# Shaping a minibinder for a Rap1a immunity protein

The target is a Rap1a immunity protein domain-containing protein from Leisingera sp. ANG-M7. Its site is largely helical, with a short loop at one edge, and faces a three-helix minibinder of 73 residues.

Target sequence: MIAAALITACSSAAHANNLTGNDLHRMCNQHEGSDLLNSACAFWVIGAWEGMKWGAASVLFVANEGGSAAQINQDVNLILGTCAPESATWEQQTDVFAKYLADHPETRHDSARSLLLASGREAFPCGGTN

Starting binder: SEEEEIEELKEEIRELKAELEPYIRRFGPEDVDVLAAQRHYFELAMDTDDLEALRLAVQLFEVALEDYKEKSQ

In silico complex, binder last:
């Protein structure tokens, strides 16, 4: 008999990142009044946005010699390509994502994070035209 | 058994939440949407015996923990 201390943390982390638009559509749009699924949707969306914004901010801290938190947040939005107003709530951004999933069934096989980013870019594009 | 798997999943979720909460308090708003959403979802997850719902909850807490660990680097 072999007594082995197995460390398999990498396997668990790989499964955590496999969420697709189909998974989120089920949580966000097909919850049928379930508080559990609706809460799962909100929990994921908030965390995923924070994760993407922090990733971009980390790159900007390395690239910039200075700058205020406000300047970094503005630059983060430009890097991600989405410029939601500061008054847009997390509930509103969750609703934007849920609508994007409902409106784009042909994309739901793609990564949930990619679709979240796409939803923000569609709803809150960065860039003015005169 | 199904009952044993339910309890194992709930224990795993409790461990993940315990590990995650200090990260949220450090890097997220203390009394606002992130902490509130995590706590609310956790409470609902502990009240279900649905294995698929519990497996999803493990996955979502793992994703959140991974995201916050990247913030701390």
């Amino acid at each position: 008999m072999i007594a082995a201390a197995l460390i398999t943390a990498c396997s668990s982390a790989a499964h955590a990142n496999n969420l697709t638009g189909n998974d989120l559509h089920r949580m966000c749009n097909q919850h049928e009044g379930s508080d559990l699924l609706n809460s799962a949707c909100a929990f994921w969306v908030i965390g995923a946005w924070e994760g993407m914004k922090w990733g971009a901010a980390s790159v900007l801290f390395v690239a910039n010699e200075g700058g205020s938190a406000a300047q970094i947040n503005q630059d983060v939005n430009l890097i991600l390509g989405t410029c939601a107003p500061e008054s847009a709530t997390w509930e509103q951004q969750t609703d934007v994502f849920a609508k994007y999933l409902a409106d784009h069934p042909e994309t739901r096989h793609d990564s949930a994070r990619s679709l979240l980013l796409a939803s923000g870019r569609e709803a809150f594009p960065c860039g003015g035209t005169n | 058994s199904e009952e044993e798997e339910i309890e194992e999943l709930k224990e795993e979720i409790r461990e993940l939440k315990a590990e995650l909460e200090p990260y949220i308090r450090r890097f997220g708003p203390e009394d606002v949407d992130v902490l509130a959403a995590q706590r609310h979802y956790f409470e609902l997850a502990m009240d279900t015996d649905d294995l698929e719902a519990l497996r999803l909850a493990v996955q979502l807490f793992e994703v959140a923990l991974e995201d916050y660990k990247e913030k701390s680097q």

Every structure and change in binding here comes from computation, with nothing measured at the bench. Each step makes several substitutions in the working design, the best so far, and is compared with it. Substituted residues are always the binder's, and the partners they touch are the target's.

## Leu44Ile/Ala45Phe/Leu56Glu

The binder's Leu44 rests on the target's Asp35 and Leu36, Ala45 grazes Leu36, and Leu56 lies against Met27. What is the likely effect of these substitutions?

Likely a large loss in binding, with no reliable placement of the binder. Glutamate may be a poor partner for oily Met27, and phenylalanine may crowd Leu36.

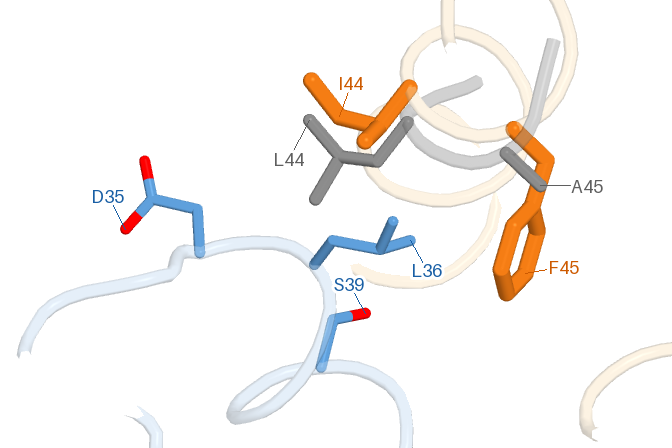
Leu44Ile/Ala45Phe overlaid on the earlier pose near target Asp35, Leu36 and Ser39, with old side chains gray, new ones orange and target residues blue. Dashes in these pictures mark polar contacts in a single prediction; only those that persist from model to model count as bonds in the text.

## Val34Phe/Leu44Gln/Lys71Met

Val34 touches Ile46, and Leu44 sits on Asp35 and Leu36. Lys71 lies along Trp54 and forms a salt bridge with Glu50. Is predicted binding tighter, looser or the same?

Tighter, by prediction, and this becomes the working design. Phe34 spreads over Phe43, Ile46 and Gly47, Met71 covers Gly51 and Trp54, and Gln44 keeps the old partners. Glycines leave room for a partner's side chains, and covering them may outweigh the lost salt bridge.

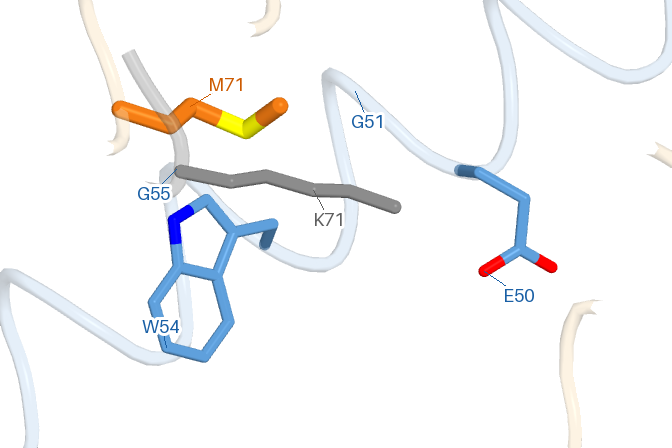
Lys71Met beside target Glu50, Gly51, Trp54 and Gly55.

## Tyr41Leu/Ala53Gly/Leu60Glu/Met71Phe

Tyr41 spans Leu36, Ser39, Ala40 and Phe43, while Ala53 meets Leu36. Leu60 nestles among Leu19, Met27, Ala40 and Phe43, and Met71 covers Gly51 and Trp54. Would these changes compromise the binder's hold?

Yes, the predicted hold weakens. Leu41 loses Leu36, Gly53 hardly reaches it, and Phe71 loses Gly51. Glu60 trades Leu19 and Met27 for Trp44, bringing a charge into nonpolar surroundings, which is probably costly.

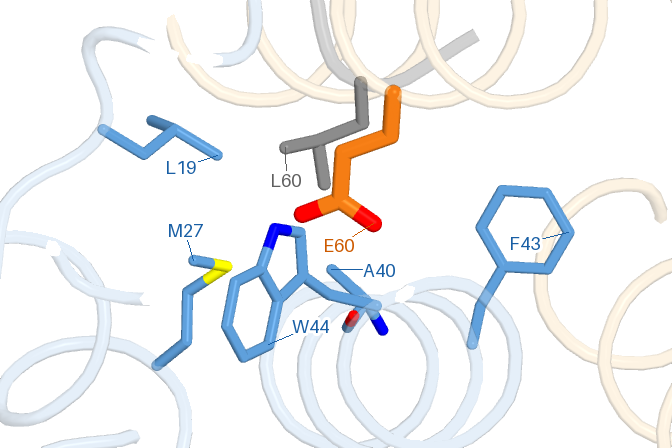
Leu60Glu among target Leu19, Met27, Ala40, Phe43 and Trp44.

## Tyr41Val/Gln59Ser/Val63Tyr

Tyr41 stretches from Leu36 to Phe43, Gln59 hydrogen-bonds to Asn18, and Val63 touches Ala16. What does replacing them do?

It severely impairs modelled binding. Tyr63 adds Leu19, but Ser59 has no lasting partner and Val41 keeps only Ser39 and Phe43. Valine seems too short to cover the ring's patch.

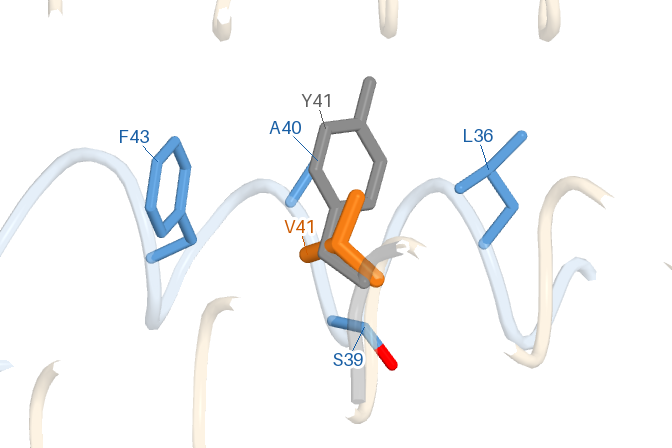
Tyr41Val with target Leu36, Ser39, Ala40 and Phe43.

## Ala37Asn/Leu56Met/Phe61Lys/Glu66Asp

Ala37 brushes Phe43 and Ile46, Leu56 meets Met27, Phe61 leans on Phe43, and Glu66 skims Ala13 and Ala16. Should this variant bind worse than the working design?

Yes, far worse in the prediction, which settles on no convincing arrangement. Polar asparagine and charged lysine may both be unwelcome beside the ring of the target's Phe43.

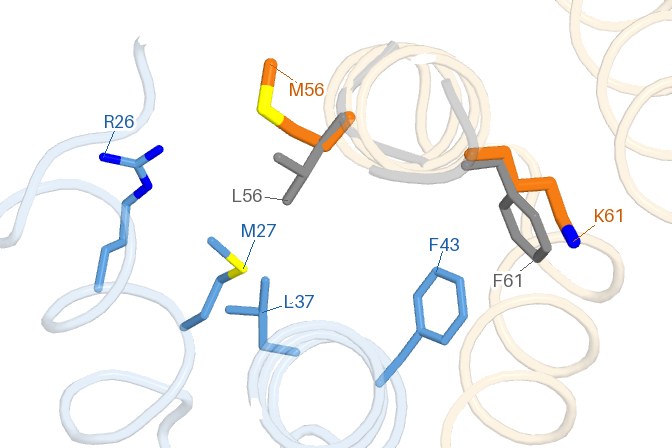
Leu56Met/Phe61Lys overlaid on the earlier pose near target Arg26, Met27, Leu37 and Phe43.

## Ala37Lys/Tyr41Arg/Leu60Ile/Asp67Glu

Ala37, Tyr41 and Leu60 all border the target's Phe43, and Asp67 forms a salt bridge with Arg113. Would a colleague be right to expect poorer binding?

Yes, predicted binding falls sharply, and the binder's position becomes uncertain. Placing lysine and arginine against a hydrophobic surface is a plausible cause, though the subtler substitutions may contribute.

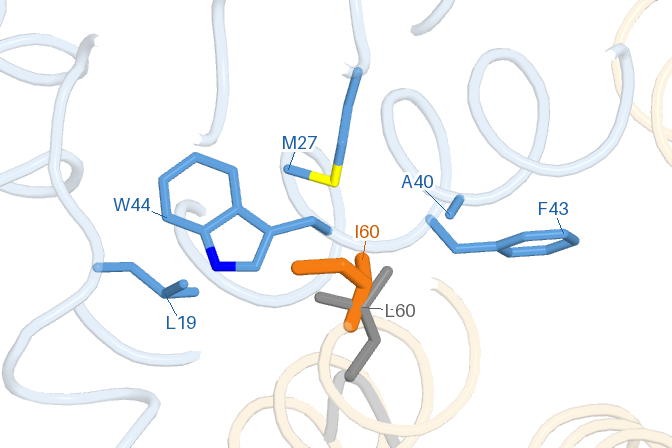
Leu60Ile near target Leu19, Met27, Ala40, Phe43 and Trp44.

## Tyr41Trp/Gln59Glu/Glu66Met

Tyr41 covers the patch around Ala40, Gln59 bonds to Asn18, and Glu66 lightly touches Ala13 and Ala16. What effect should we expect?

A large predicted loss, without a trustworthy model of the complex. Tryptophan may be too bulky for tyrosine's place, but no contacts are available to test that idea.

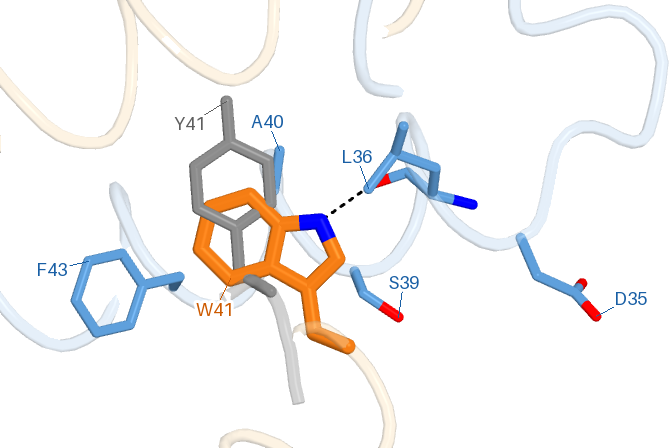
Tyr41Trp beside target Asp35, Leu36, Ser39, Ala40 and Phe43.

## Gln44Arg/Leu56Phe/Leu60Ile

Gln44 rests on Asp35 and Leu36, Leu56 on Met27, and Leu60 on Leu19, Met27, Ala40 and Phe43. Tighter, looser or unchanged?

Looser, as computed, even though Arg44 gains a salt bridge to Asp35 and Phe56 adds Leu19. Ile60 loses Ala40, so leucine's shape may fit better, but the contacts do not fully explain the decline.

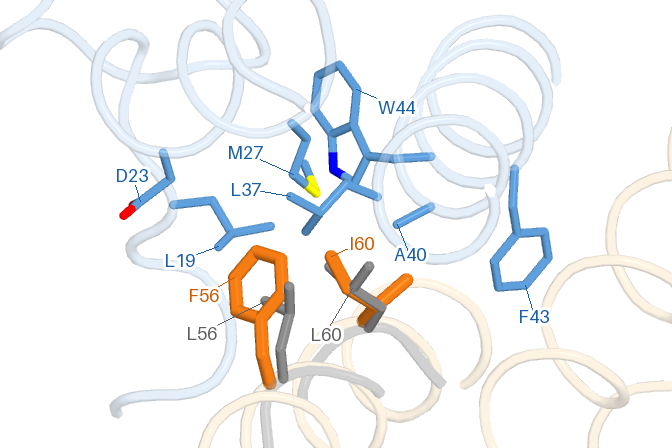
Leu60Ile/Leu56Phe with target Leu19, Met27, Ala40 and Phe43.

## Gln38Ala/Val63Ile/Ala64Phe

Gln38 lies against Phe43, Val63 touches Ala16, and Ala64 only just reaches Phe43. Is the hold likely to suffer?

No, it is predicted to tighten, and these substitutions join the working design. Ala38 still meets Phe43, Ile63 adds Leu19, and Phe64 contacts Phe43, Trp44 and Gly47. The ring plausibly fills space that alanine leaves empty, though the gain belongs to the whole set.

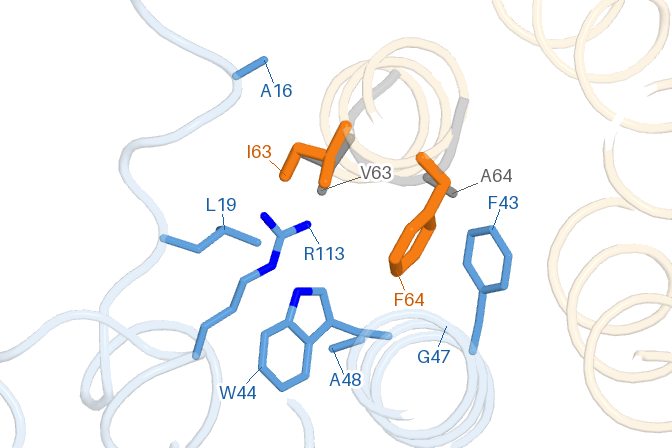
Val63Ile/Ala64Phe near target Ala16, Leu19, Phe43, Trp44 and Gly47.

## Ala37Ser/Tyr41Asn/Glu62Tyr/Glu66Tyr

Ala37 grazes Phe43 and Ile46, and Tyr41 covers its usual patch. Glu62 skims Ser12 and Ala16, while Glu66 now has no regular partner. What happens to binding?

It is greatly impaired in the model. Ser37 meets Phe43, Tyr66 meets Ala13, and Tyr62 finds no stable contact. Asn41 hydrogen-bonds to Ser39 but gives up Leu36 and Ala40, apparently a poor exchange for the ring's packing.

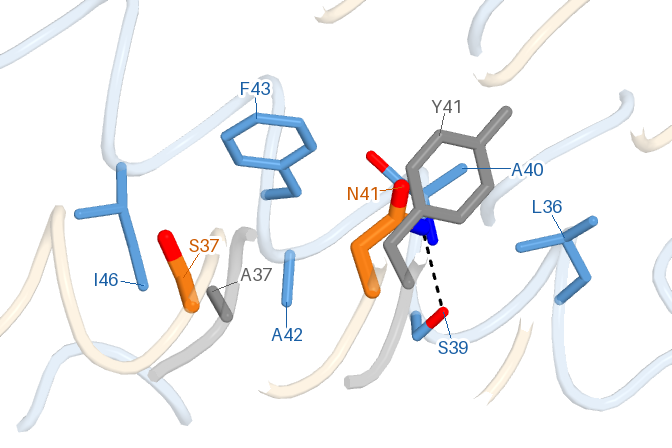
Tyr41Asn/Ala37Ser with target Leu36, Ser39, Ala40, Phe43 and Ile46.

## Lys17His/Phe27Met/Tyr41Phe

Lys17 makes no lasting contact, Phe27 rests on Trp54, and Tyr41 spans Leu36, Ser39, Ala40 and Phe43. Should this variant bind worse?

No, its predicted binding is about the same, and the working design stands. His17 remains free, Met27 of the binder keeps the target's Trp54, and Phe41 retains all of tyrosine's partners. This suggests that the ring matters more than its hydroxyl. The binder's Tyr68 also gains hydrogen bonds to the backbone of the target's Gly47 and Gly51.

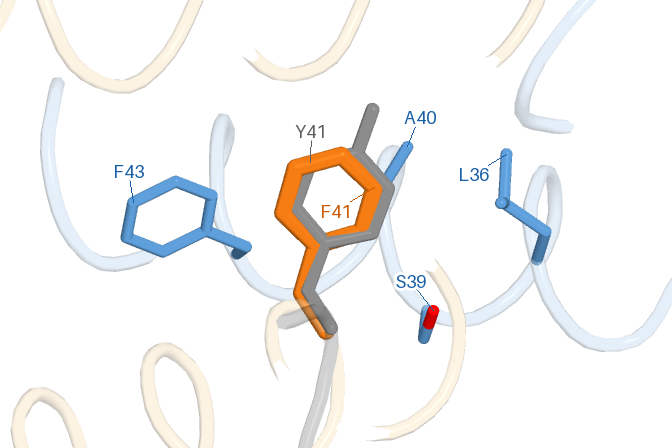
Tyr41Phe against target Leu36, Ser39, Ala40 and Phe43.

## Tyr41Val/Gln44Met/Phe64Trp

Tyr41 and Gln44 share the target's Leu36, while Phe64 sits against Phe43, Trp44 and Gly47. Is it true that this variant binds more poorly?

Yes, much more poorly by prediction, and no dependable binding mode emerges. Valine at 41 has already appeared in a weaker design, and tryptophan may overfill the space at 64.

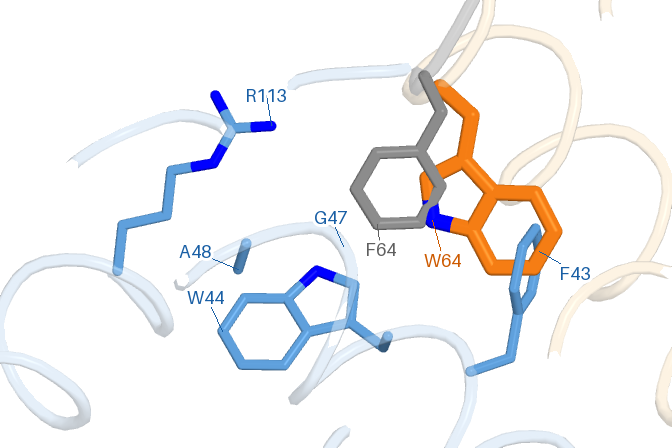
Phe64Trp overlaid on the earlier pose near target Phe43, Trp44, Gly47 and Ala48.

## Leu20Tyr/Phe27Glu/Leu56Lys

Leu20 brushes Phe43, Phe27 lies on Trp54, and Leu56 meets the target's Met27. What is the likely effect?

Likely a large loss in binding. Tyr20 remains marginal, Glu27 scarcely touches Trp54, and Lys56 leaves the methionine to graze Leu19 and Asp23. Giving up hydrophobic packing for charged side chains probably accounts for much of it.

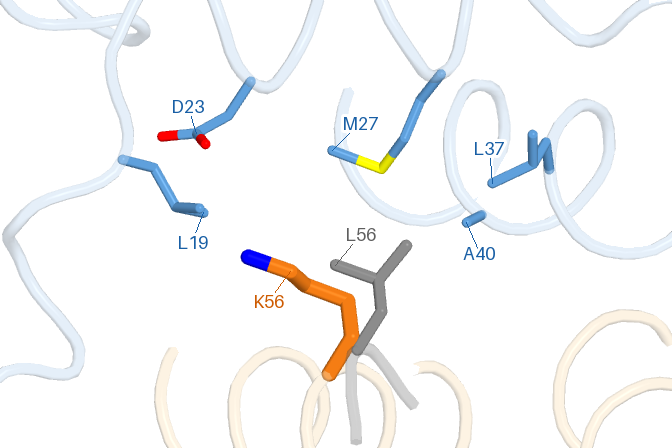
Leu56Lys near target Leu19, Asp23 and Met27.

## Phe34Asp/Ala37Lys/Gln44Phe

Phe34 covers Phe43, Ile46 and Gly47, with Ala37 just touching the first two. Gln44 sits on Asp35 and Leu36. What is your verdict: tighter, looser or the same?

Far looser, the prediction says, with the binder's placement left in doubt. Aspartate and lysine would put charges against a nonpolar patch, so we cannot single out Phe44.

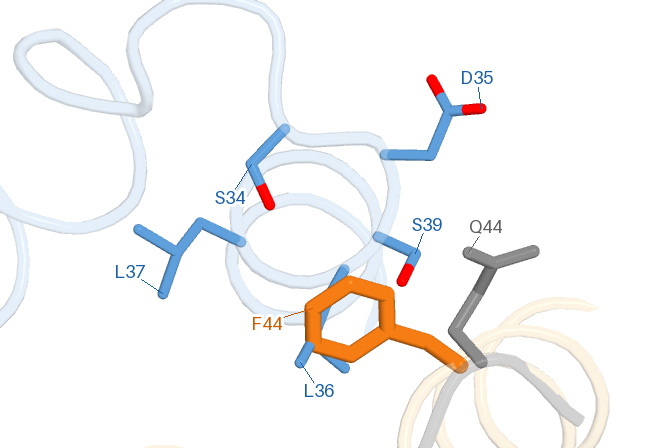
Gln44Phe overlaid on the earlier pose near target Asp35, Leu36 and Ser39.

## Tyr41Phe/Phe61Tyr/Phe64Tyr

Tyr41, Phe61 and Phe64 all touch the target's Phe43, and Phe64 also reaches Trp44 and Gly47. Would moving these hydroxyls compromise the hold?

Yes, the modelled hold weakens greatly. Phe41 and Tyr61 keep their partners. Tyr64 hydrogen-bonds to the backbone of Phe43, Trp44 and Gly47 but stops packing against Trp44. Since Phe41 was tolerated earlier, suspicion falls on the new hydroxyls: burying one at 64 may cost more than its bonds repay.

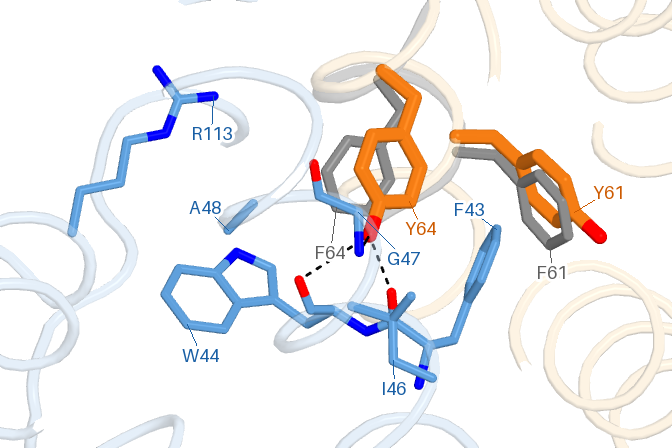
Phe64Tyr/Phe61Tyr with target Phe43, Trp44 and Gly47.

## Ala45Glu/Phe64Met/Asp67Asn

Ala45 grazes Leu36, Phe64 lies against Phe43, Trp44 and Gly47, and Asp67 pairs with Arg113. What do these substitutions do?

They strongly impair predicted binding, and the binder shifts on the target. Glu45 still only grazes Leu36, Met64 keeps just Phe43, and Asn67 loses the salt bridge. The ring and the charge pair may together help fix the binder's position.

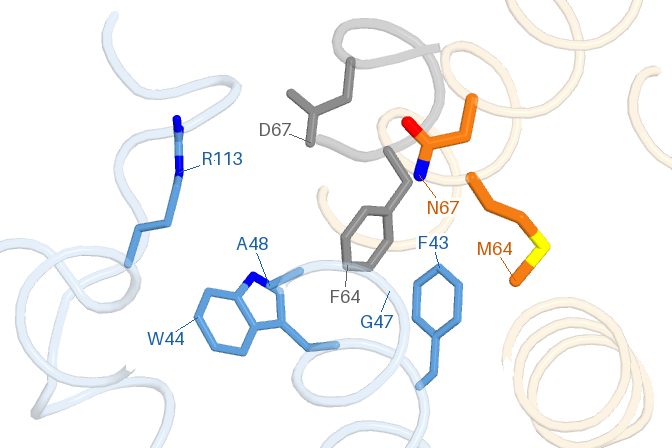
Phe64Met/Asp67Asn near target Phe43, Trp44, Gly47 and Arg113.

## Asp31Met/His40Asn/Gln44His/Met71Leu

Asp31 sits near the similarly charged Glu50, His40 brushes Ser39, Gln44 rests on Asp35 and Leu36, and Met71 now touches only Trp54. Should this variant bind worse than the working design?

No, it is expected to bind better, and it is carried forward. Met31 lies against Glu50 and Trp54, Leu71 covers Gly51 and Trp54, and Asn40 and His44 keep the old contacts. Replacing charge repulsion with packing is a plausible reason. The binder's Tyr68 again bonds to the backbone of the target's Gly47 and Gly51, though that earlier came without a net gain.

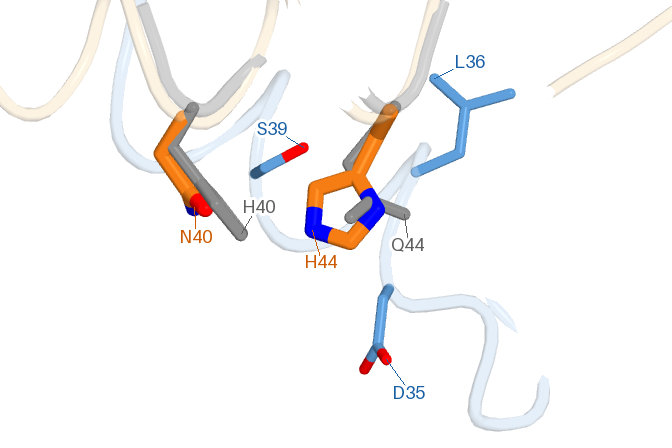
Gln44His/His40Asn beside target Asp35, Leu36 and Ser39.

## The resulting design

That last variant is the best overall, with a confidently modelled interface and far better predicted binding than the start. It carries Asp31Met/Val34Phe/Gln38Ala/His40Asn/Leu44His/Val63Ile/Ala64Phe/Lys71Leu.

Final binder: SEEEEIEELKEEIRELKAELEPYIRRFGPEMVDFLAAARNYFEHAMDTDDLEALRLAVQLFEIFLEDYKELSQ

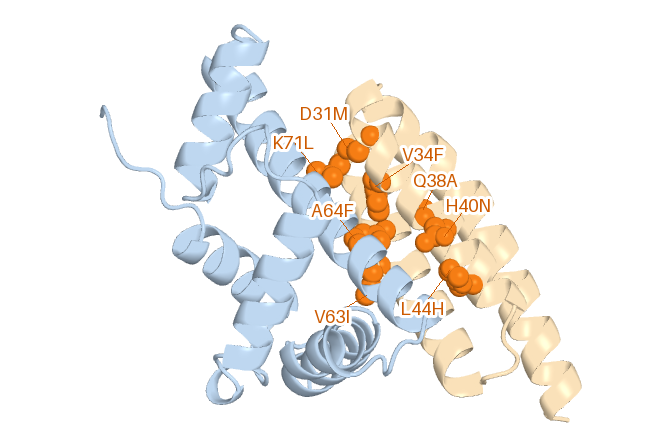
The whole final complex, with the target pale blue, the binder pale orange and side chains that differ from the start as orange spheres.

## What does this target want?

No substitution was tested alone, so these preferences are inferences. The predictions favor a hydrophobic ring of side chains around the target's Phe43: binder Phe34, Phe61 and Phe64, tyrosine or phenylalanine at 41, leucine at 60, and small alanines at 37 and 38. Leucine at binder position 56 suits the target's Met27, and isoleucine at 63 suits Leu19.

Near the target's Trp54, they favor nonpolar side chains at binder positions 27, 31 and 71. Polar contacts accompany this packing: binder Asp67 with target Arg113, binder Tyr68 with the target's glycine backbone, and glutamine or histidine at binder position 44 beside target Asp35.

They disfavor charges on the hydrophobic patches, an acid beside the target's Glu50, short side chains or tryptophan at binder position 41, and tyrosine, tryptophan or methionine at 64. In these models, a new hydrogen bond or salt bridge seldom makes up for lost packing.